# Designing a minibinder against a Cerasicoccus anti-sigma factor antagonist

How does a protein cover a greasy patch ringed by charges of both signs? This site on an anti-sigma factor antagonist from Cerasicoccus sets leucines, valines and isoleucines among lysines, arginine and acidic residues. Burying hydrocarbon pays, while stripping water from a charge costs.

Target sequence: MKLFDHLIQEKAQLEVKVLVSRLDASVCEEFKRYIDSLWAENLQQITLDMSSVHFIDSSGVGALIGIQKRWGRGTIMLRGVTSHVRSVIELLRLQREFTLLDE

Starting binder, 93 residues: MSLKEKVEKVKEKLKEVAEKYGSEKLENIAEQVNKELDKLLKNPDINRGNKADLLDYLADRLAEVIESGASAEEIEEIAEDYRETLKNIAELN

Predicted complex (target, then binder):
């Protein structure tokens, strides 16, 4: 089963599709390795399609933070954030750390 | 700097700010933040991996707010939010 997929769009925009239903400790190391394999200095933004993700834990949030530290604050955009994932981001008071796009 | 060292610096900054403003409320909040930080540092899963990255990031954010010259009331509110966030990290899963 494919856990992640990606598309590099015009103007060096990277879109990563997070295909797991649970972004948790069981997949976070593979997630970070996948993103690291796609990283390049000429990329300006990463958009993560989170529409399939219905659960996240503190490890998953930590992975998102770790990726943002590598790319710089403000470069990660989250699309399609589901209600549970949004609730966790709000519970940890991280709404201002990510750009949440409309679906 | 290790996560433990960074956490100790945050504790010191909170103590200094509470003394600077003479705020008993901020002193109480700082004590509770310290308690939650100690609990997280004792968790063997927190010192490594993604949870350590999250805690490290939150420590940096709190230090930035303290250094920004916010009012005592703003720092109290943010420190209370920080305490709740730390508690929720420990309970999340």
């Amino acid at each position: 089963m494919k856990l992640f997929d990606h598309l590099i769009q015009e103007k060096a925009q990277l879109e990563v599709k997070v295909l797991v239903s649970r972004l948790d400790a069981s997949v976070c190391e593979e997630f970070k390795r996948y993103i690291d394999s796609l990283w390049a200095e000429n990329l300006q933004q990463i958009t993560l399609d989170m529409s399939s993700v219905h659960f996240i834990d503190s490890s998953g949030v930590g992975a998102l933070i770790g990726i943002q530290k590598r790319w710089g604050r403000g470069t990660i955009m989250l699309r399609g954030v589901t209600s549970h994932v949004r609730s966790v981001i709000e519970l940890l008071r991280l709404q201002r750390e990510f750009t949440l796009l409309d679906e | 700097m290790s996560l433990k060292e960074k956490v100790e610096k945050v504790k010191e900054k909170l103590k200094e700010v509470a003394e600077k403003y003479g705020s008993e409320k901020l002193e109480n909040i700082a004590e509770q933040v310290n308690k939650e930080l100690d609990k997280l540092l004792k968790n063997p899963d927190i010192n490594r991996g993604n949870k350590a990255d999250l805690l490290d990031y939150l420590a940096d954010r709190l230090a930035e707010v303290i250094e920004s010259g916010a009012s005592a009331e703003e720092i109290e509110e943010i420190a209370e939010d920080y305490r709740e966030t730390l508690k929720n990290i420990a309970e999340l899963n």

All structures and binding outcomes here are a model's informed guesses, not measurements. The binder meets the site with helices 3 and 4, and each trial mutates the current lead, the best design so far. Residues belong to the binder unless marked as the target's.

1. Tyr57 in helix 3 lies against target Ile65 and hydrogen-bonds to target Glu97, while Ile78 makes no lasting contact. Would we expect p.Tyr57Phe/p.Ile78Gln to bind less well than the start? No, far better binding is predicted, and this becomes the current lead. Phe57 keeps both neighbors and adds target Leu94. Shedding the hydroxyl may let the ring settle against hydrocarbon, though Gln78 could contribute indirectly.

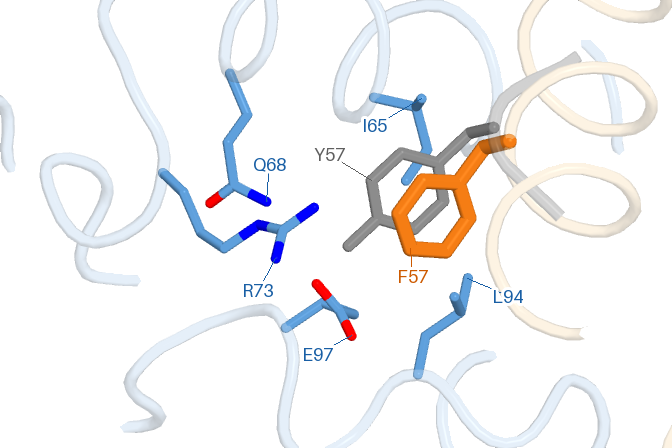
The p.Tyr57Phe mutation, old side chain gray and new orange, with target Ile65, Leu94 and Glu97 in blue. Throughout, dashed lines are the polar contacts of just the one model drawn; the text goes by what most predictions agree on, which may be fewer bonds.

2. Arg61 hydrogen-bonds to the backbone of target Arg93, whose charge pairs with Asp81. Does p.Arg61Glu/p.Asp81Tyr weaken or strengthen binding? It sharply weakens predicted binding. Glu61 pairs with target Arg73 but sits near target Glu97, and Tyr81 merely rests on target Arg93. Repulsion between acids and the lost salt bridge may both matter.

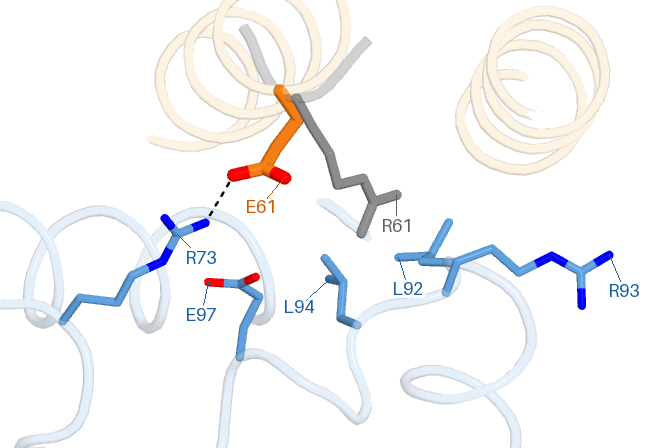
The p.Arg61Glu site with target Arg73, Arg93 and Glu97.

3. Phe57 covers target Ile65, Leu94 and Glu97, while Arg61 holds target Arg93. Is p.Phe57Asn/p.Arg61Met an improvement? No, it is modelled as a long step backward. Asn57 retains only target Ile65, and Met61 meets target Glu97 without the backbone bond. Lost ring surface and lost hydrogen bonding are both plausible causes.

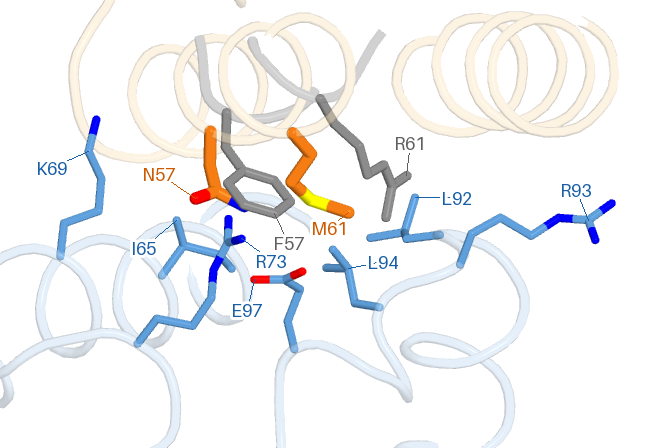
The p.Phe57Asn/p.Arg61Met pair with target Ile65, Arg93, Leu94 and Glu97.

4. Asp56 forms a salt bridge with target Lys69, and the terminal Asn93 hydrogen-bonds to target Ser58. Would p.Asp56Glu/p.Asn93Val tighten or loosen the grip? Neither, by prediction, so the current lead stays. Glu56 only grazes the lysine, while Val93 finds target Phe55, perhaps offsetting that loss.

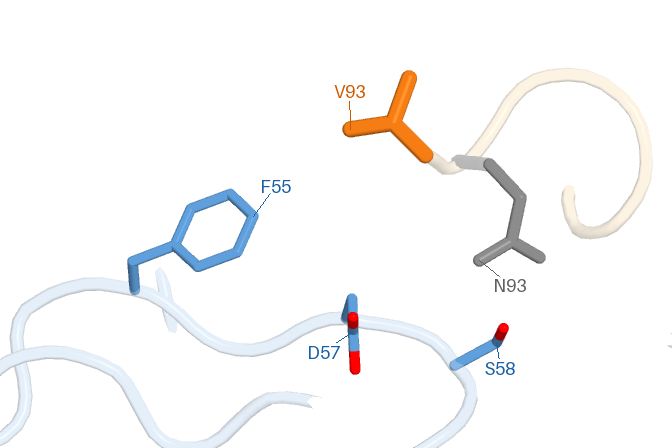
The p.Asn93Val site with target Phe55, Asp57 and Ser58.

5. Asn50 in helix 3 hydrogen-bonds to target Glu29 and Lys32 and lies over target Ser59, Gly62 and Ala63. Does p.Asn50His improve recognition? No, computed recognition is about the same, and asparagine stays. His50 rests against target Cys28, Lys32, Gly62 and Ala63. This packing, with new salt bridges elsewhere, may replace the hydrogen bonds.

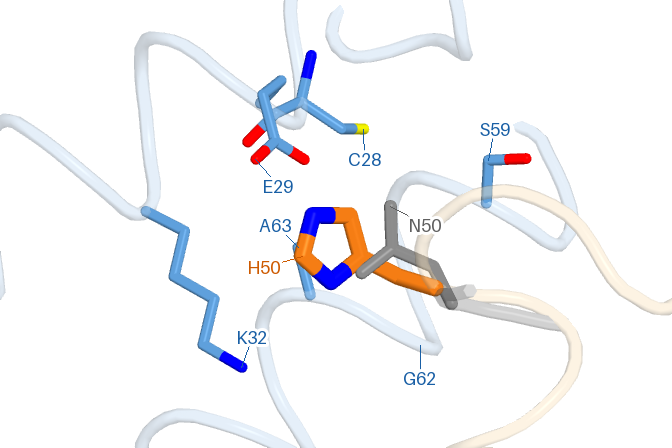
The p.Asn50His site with target Cys28, Glu29 and Lys32.

6. Leu58 brushes target Leu92, and the binder's own Leu92 touches target Val88 and Leu92. Which way does p.Leu58Val/p.Leu92Ile shift affinity? Neither way appreciably, the model suggests, and neither mutation is kept. Val58 loses contact, while Ile92 meets target Ser58 and Leu92, apparently a fair exchange.

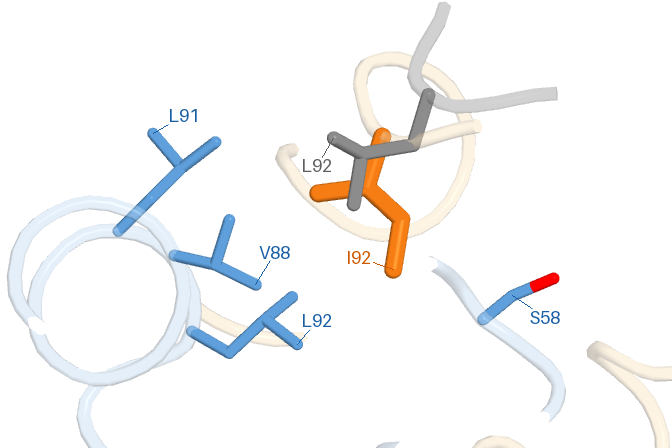
The p.Leu92Ile site with target Ser58, Val88 and Leu92.

7. Val17 in helix 1 has no stable target contact, whereas Asn50 bonds to target Glu29 and Lys32. Is weaker binding expected from p.Val17Ala/p.Asn50Asp? Yes, much weaker binding is predicted. Asp50 pairs with target Lys32, but the binder shifts and loses bonds to target Arg93. The new charge or altered packing within the binder could be responsible.

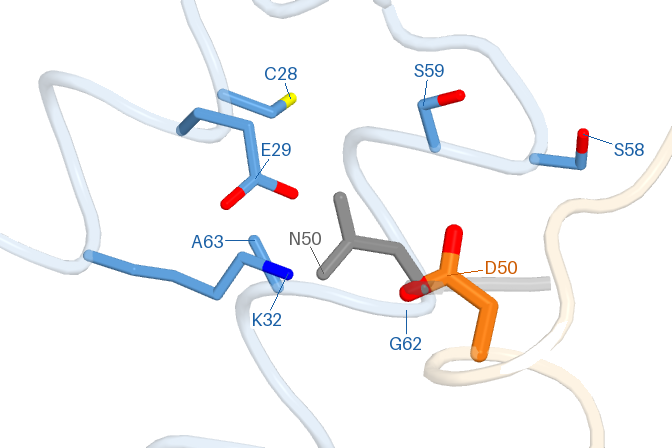
The p.Asn50Asp site with target Glu29, Lys32 and Ser59.

8. Phe57 spans target Ile65, Leu94 and Glu97. Does p.Phe57Ala strengthen or weaken binding? It greatly weakens modelled binding. Ala57 scarcely reaches target Ile65 and Lys69. As a lone mutation, this argues that the ring's broad surface supports the interface.

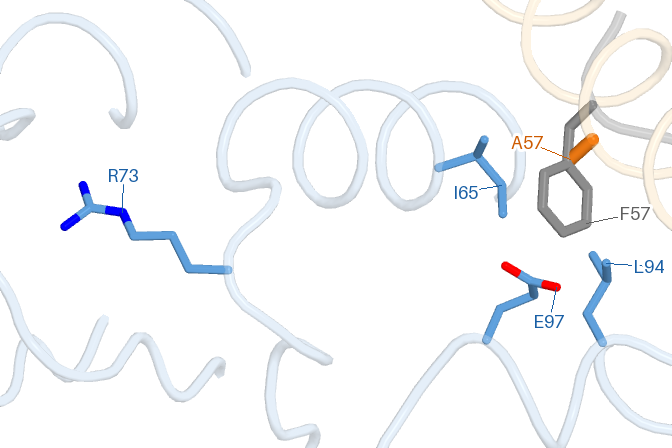
The p.Phe57Ala site with target Ile65, Leu94 and Glu97.

9. Ile46, in the loop before helix 3, has no regular partner on the target. Is p.Ile46Phe an improvement? Yes, a predicted improvement, and it joins the current lead. Phe46 only skims target Ser58, so the contacts do not explain the gain.

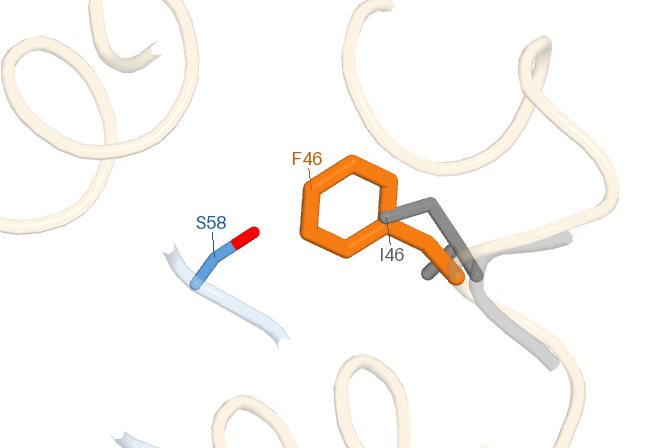
The p.Ile46Phe site with target Ser58.

10. Asp53 lightly touches target Gly62 and Ile65, and Arg61 bonds to the backbone of target Leu92 and Arg93. Would p.Asp53Phe/p.Arg61Phe tighten or loosen the grip? It is expected to loosen it severely. The model cannot place the binder reliably, so crowding by the two rings is only a guess.

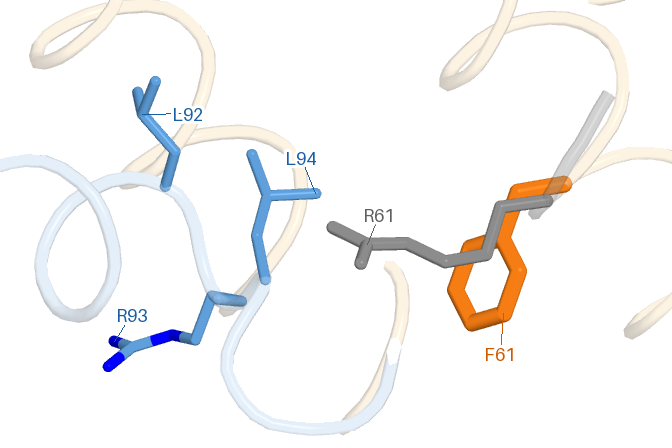
The p.Arg61Phe mutation, laid onto the earlier design's pose, with target Leu92, Arg93 and Leu94.

11. Phe57 sits on target Ile65, Leu94 and Glu97, one turn from Arg61 and its bonds to the target backbone. Does p.Phe57Trp/p.Arg61Ala improve recognition? No, predicted recognition worsens greatly. Trp57 keeps those neighbors and hydrogen-bonds to target Glu97, but Ala61 loses contact and packing elsewhere slips. The bulkier ring, the missing arginine or both may be responsible.

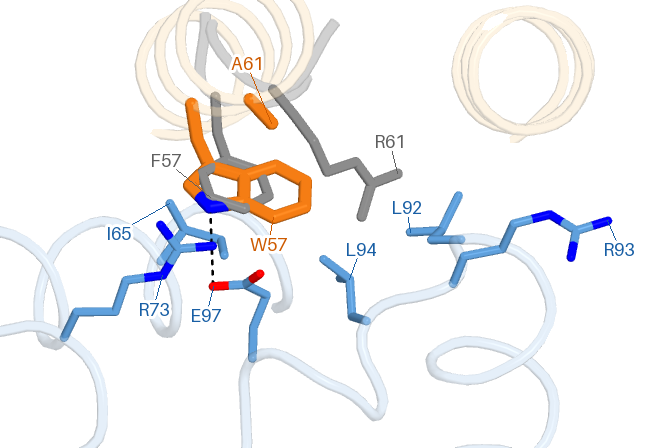
The p.Phe57Trp/p.Arg61Ala pair with target Ile65, Arg93, Leu94 and Glu97.

12. Asp53 grazes target Gly62 and Ile65, while Thr85 in helix 4 rests on target Leu92. Where does p.Asp53Met/p.Thr85Tyr send affinity? Steeply downward, by prediction. No dependable arrangement emerges, so contacts offer no explanation, though the larger side chains may not fit.

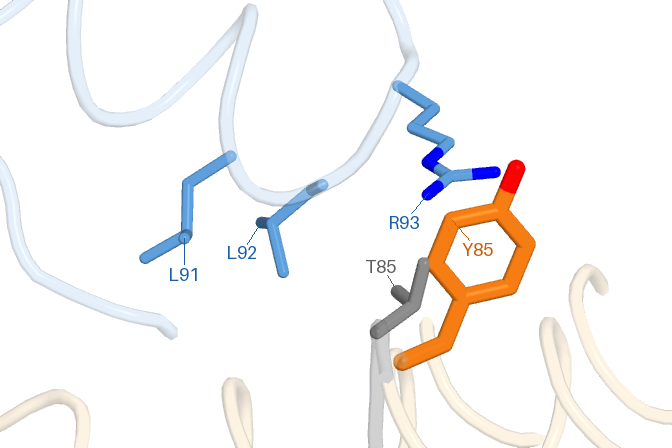
The p.Thr85Tyr site with target Leu91, Leu92 and Arg93.

13. Thr85 touches target Leu92, and Asn88 hydrogen-bonds to the backbone of target Leu91. Should p.Thr85Phe/p.Asn88Arg bind less well than the current lead? Yes, far weaker binding is predicted. Phe85 adds contact with target Arg93, which loses its salt bridge to Glu84, and Arg88 touches target Leu91 without the backbone bond. Added bulk seems a poor substitute for those polar links.

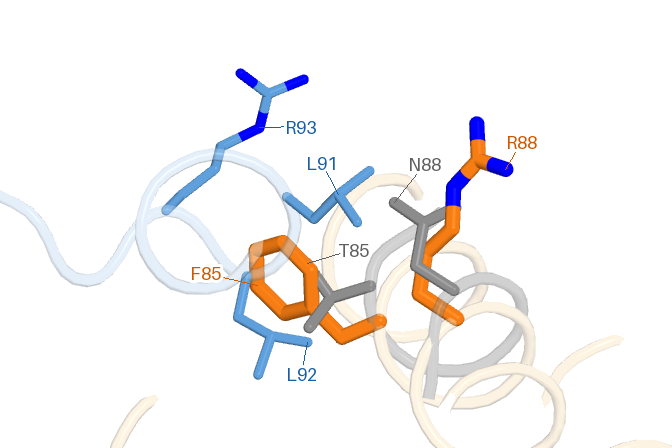
The p.Thr85Phe/p.Asn88Arg pair with target Leu91, Leu92 and Arg93.

14. Leu58 just reaches target Leu92, while binder Leu92 lies against target Val88 and Leu92. Does p.Leu58Phe/p.Leu92Val weaken or strengthen binding? It weakens computed binding. Phe58 meets target Leu92 and Leu94, and Val92 meets target Asp57 and Val88. Glu84 again loses target Arg93, which may outweigh the added packing.

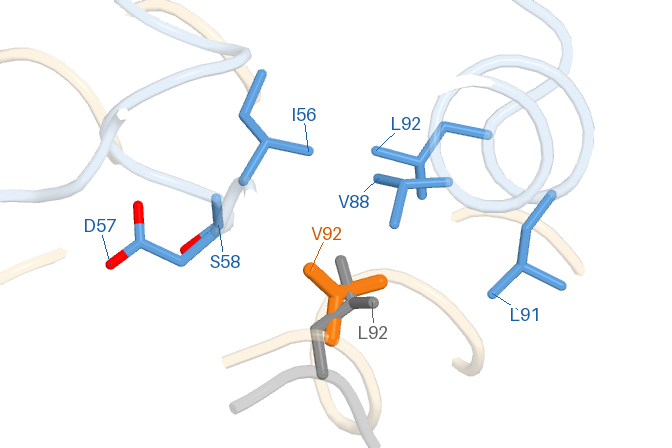
The p.Leu92Val site with target Asp57, Val88 and Leu92.

15. Leu54 in helix 3 leans on target Ser58. Is p.Leu54Thr an improvement? No, it is a large predicted setback. Thr54 hydrogen-bonds to the backbone of target Ser58 and Gly62, but such bonds largely replace bonds to water and probably cannot repay the loss of leucine's nonpolar bulk.

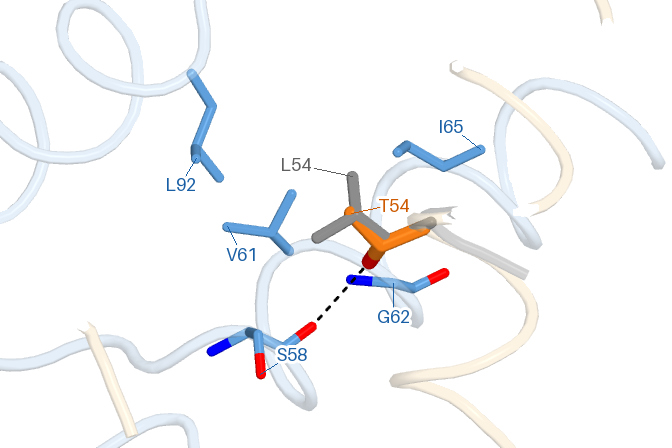
The p.Leu54Thr site with target Ser58, Val61 and Gly62.

16. Lys51 lies along target Ser58 and Ser59, and Asp81 pairs with target Arg93. Would p.Lys51Leu/p.Asp81Val tighten or loosen the grip? Loosen it, the model suggests. Leu51 falls out of contact, and Val81 touches the arginine without balancing its charge. Hydrocarbon seems ill suited to one or both of these polar spots.

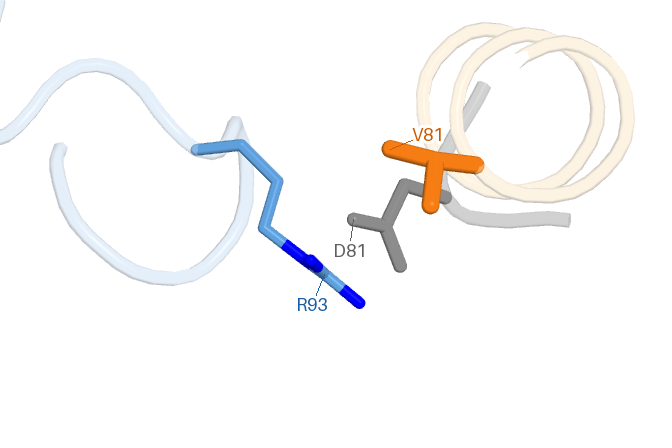
The p.Asp81Val site with target Arg93.

17. Leu41 in helix 2 makes no persistent target contact, and Thr85 rests on target Leu92. Does p.Leu41Phe/p.Thr85Val improve recognition? Yes, predicted recognition improves, and both mutations enter the current lead. Val85 touches target Leu92 and Arg93, and Lys51 gains a hydrogen bond to target Ser58. Swapping hydroxyl for methyl plausibly suits the leucine, though Phe41 may help without touching the target.

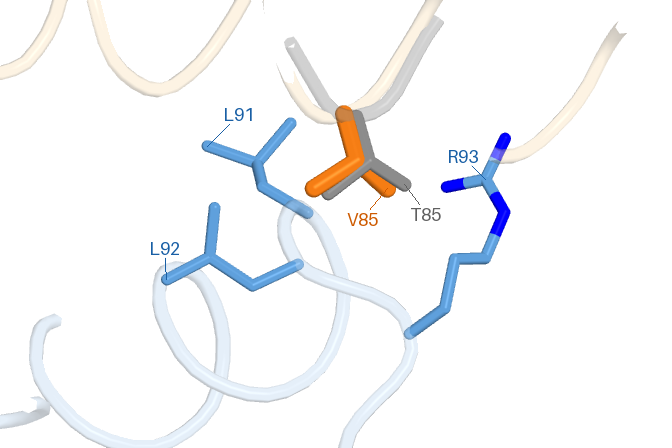
The p.Thr85Val site with target Leu91, Leu92 and Arg93.

18. Arg61 bonds to the backbone of target Arg93, and Ile89 presses on target Leu92. Which way does p.Arg61Glu/p.Ile89Met move affinity? Downward, by computation. Glu61 again gains target Arg73 while approaching the like charge of target Glu97, and Met89 only brushes target Ser58 and Leu92. Repulsion and looser packing could each contribute.

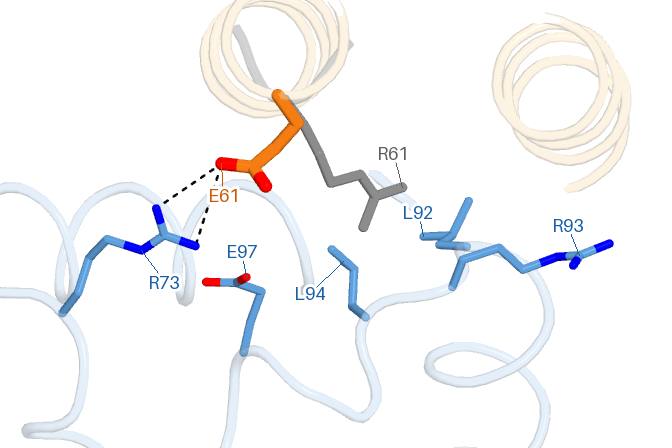
The p.Arg61Glu site with target Arg73, Arg93 and Glu97.

19. Asn50 bonds to target Glu29 and Lys32, and the backbone of Asn93 to target Ser58. Is weaker binding predicted for p.Asn50Asp/p.Asn93Gln? No, comparable binding is expected, and the current lead stays. Asp50 pairs with target Lys32 and keeps its packing, while Gln93 grazes target Asp57. Aspartate is tolerated here, so the drop in trial 7 may reflect p.Val17Ala or the different background.

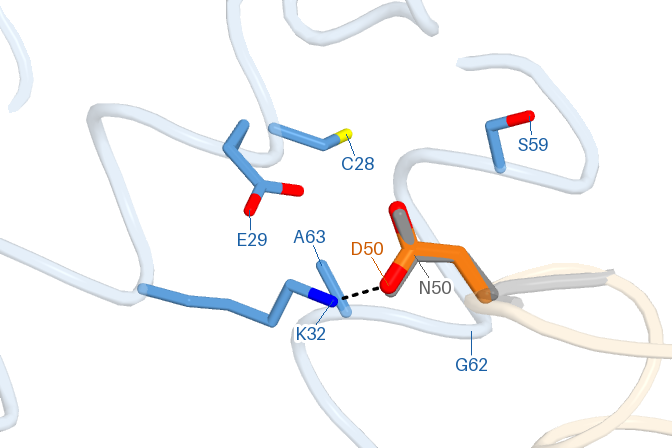
The p.Asn50Asp site with target Glu29, Lys32 and Gly62.

The best design comes from trial 17. It carries p.Leu41Phe/p.Ile46Phe/p.Tyr57Phe/p.Ile78Gln/p.Thr85Val and is predicted to bind far better than the start, with a confidently modelled interface.

Final sequence: MSLKEKVEKVKEKLKEVAEKYGSEKLENIAEQVNKELDKLFKNPDFNRGNKADLLDFLADRLAEVIESGASAEEIEEQAEDYREVLKNIAELN

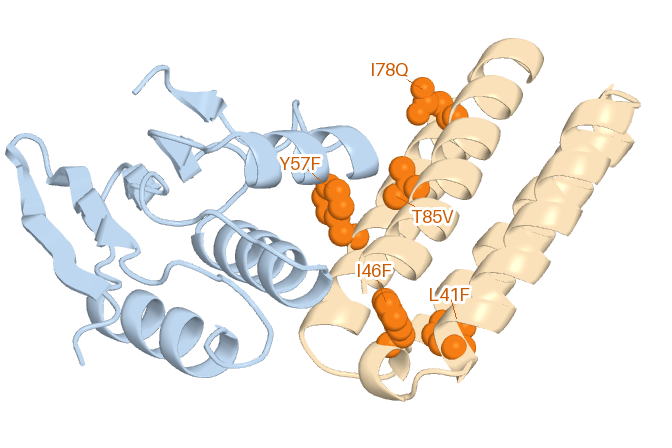
The final complex, target pale blue and binder pale orange, with side chains that differ from the start as orange spheres.

What, then, does this target want? The predictions favor a nonpolar center: Phe57 against target Ile65 and Leu94, Leu54 against target Ser58 and Val61, Val85 and Ile89 on target Leu92, and binder Leu92 on target Val88. Single mutations support Phe57 and Leu54 most directly, along with Phe46 in the loop.

Around that center, they favor keeping Arg61 and Asn88 for bonds to the target backbone, and polar Lys51 and Asp81, although this evidence comes from paired mutations. Position 50 accepts several polar side chains, and positions 56 and 93 appear forgiving. The predictions discourage shrinking positions 54 or 57, placing an acid at 61 near target Glu97, and combinations that put bulky side chains at 53 or 85.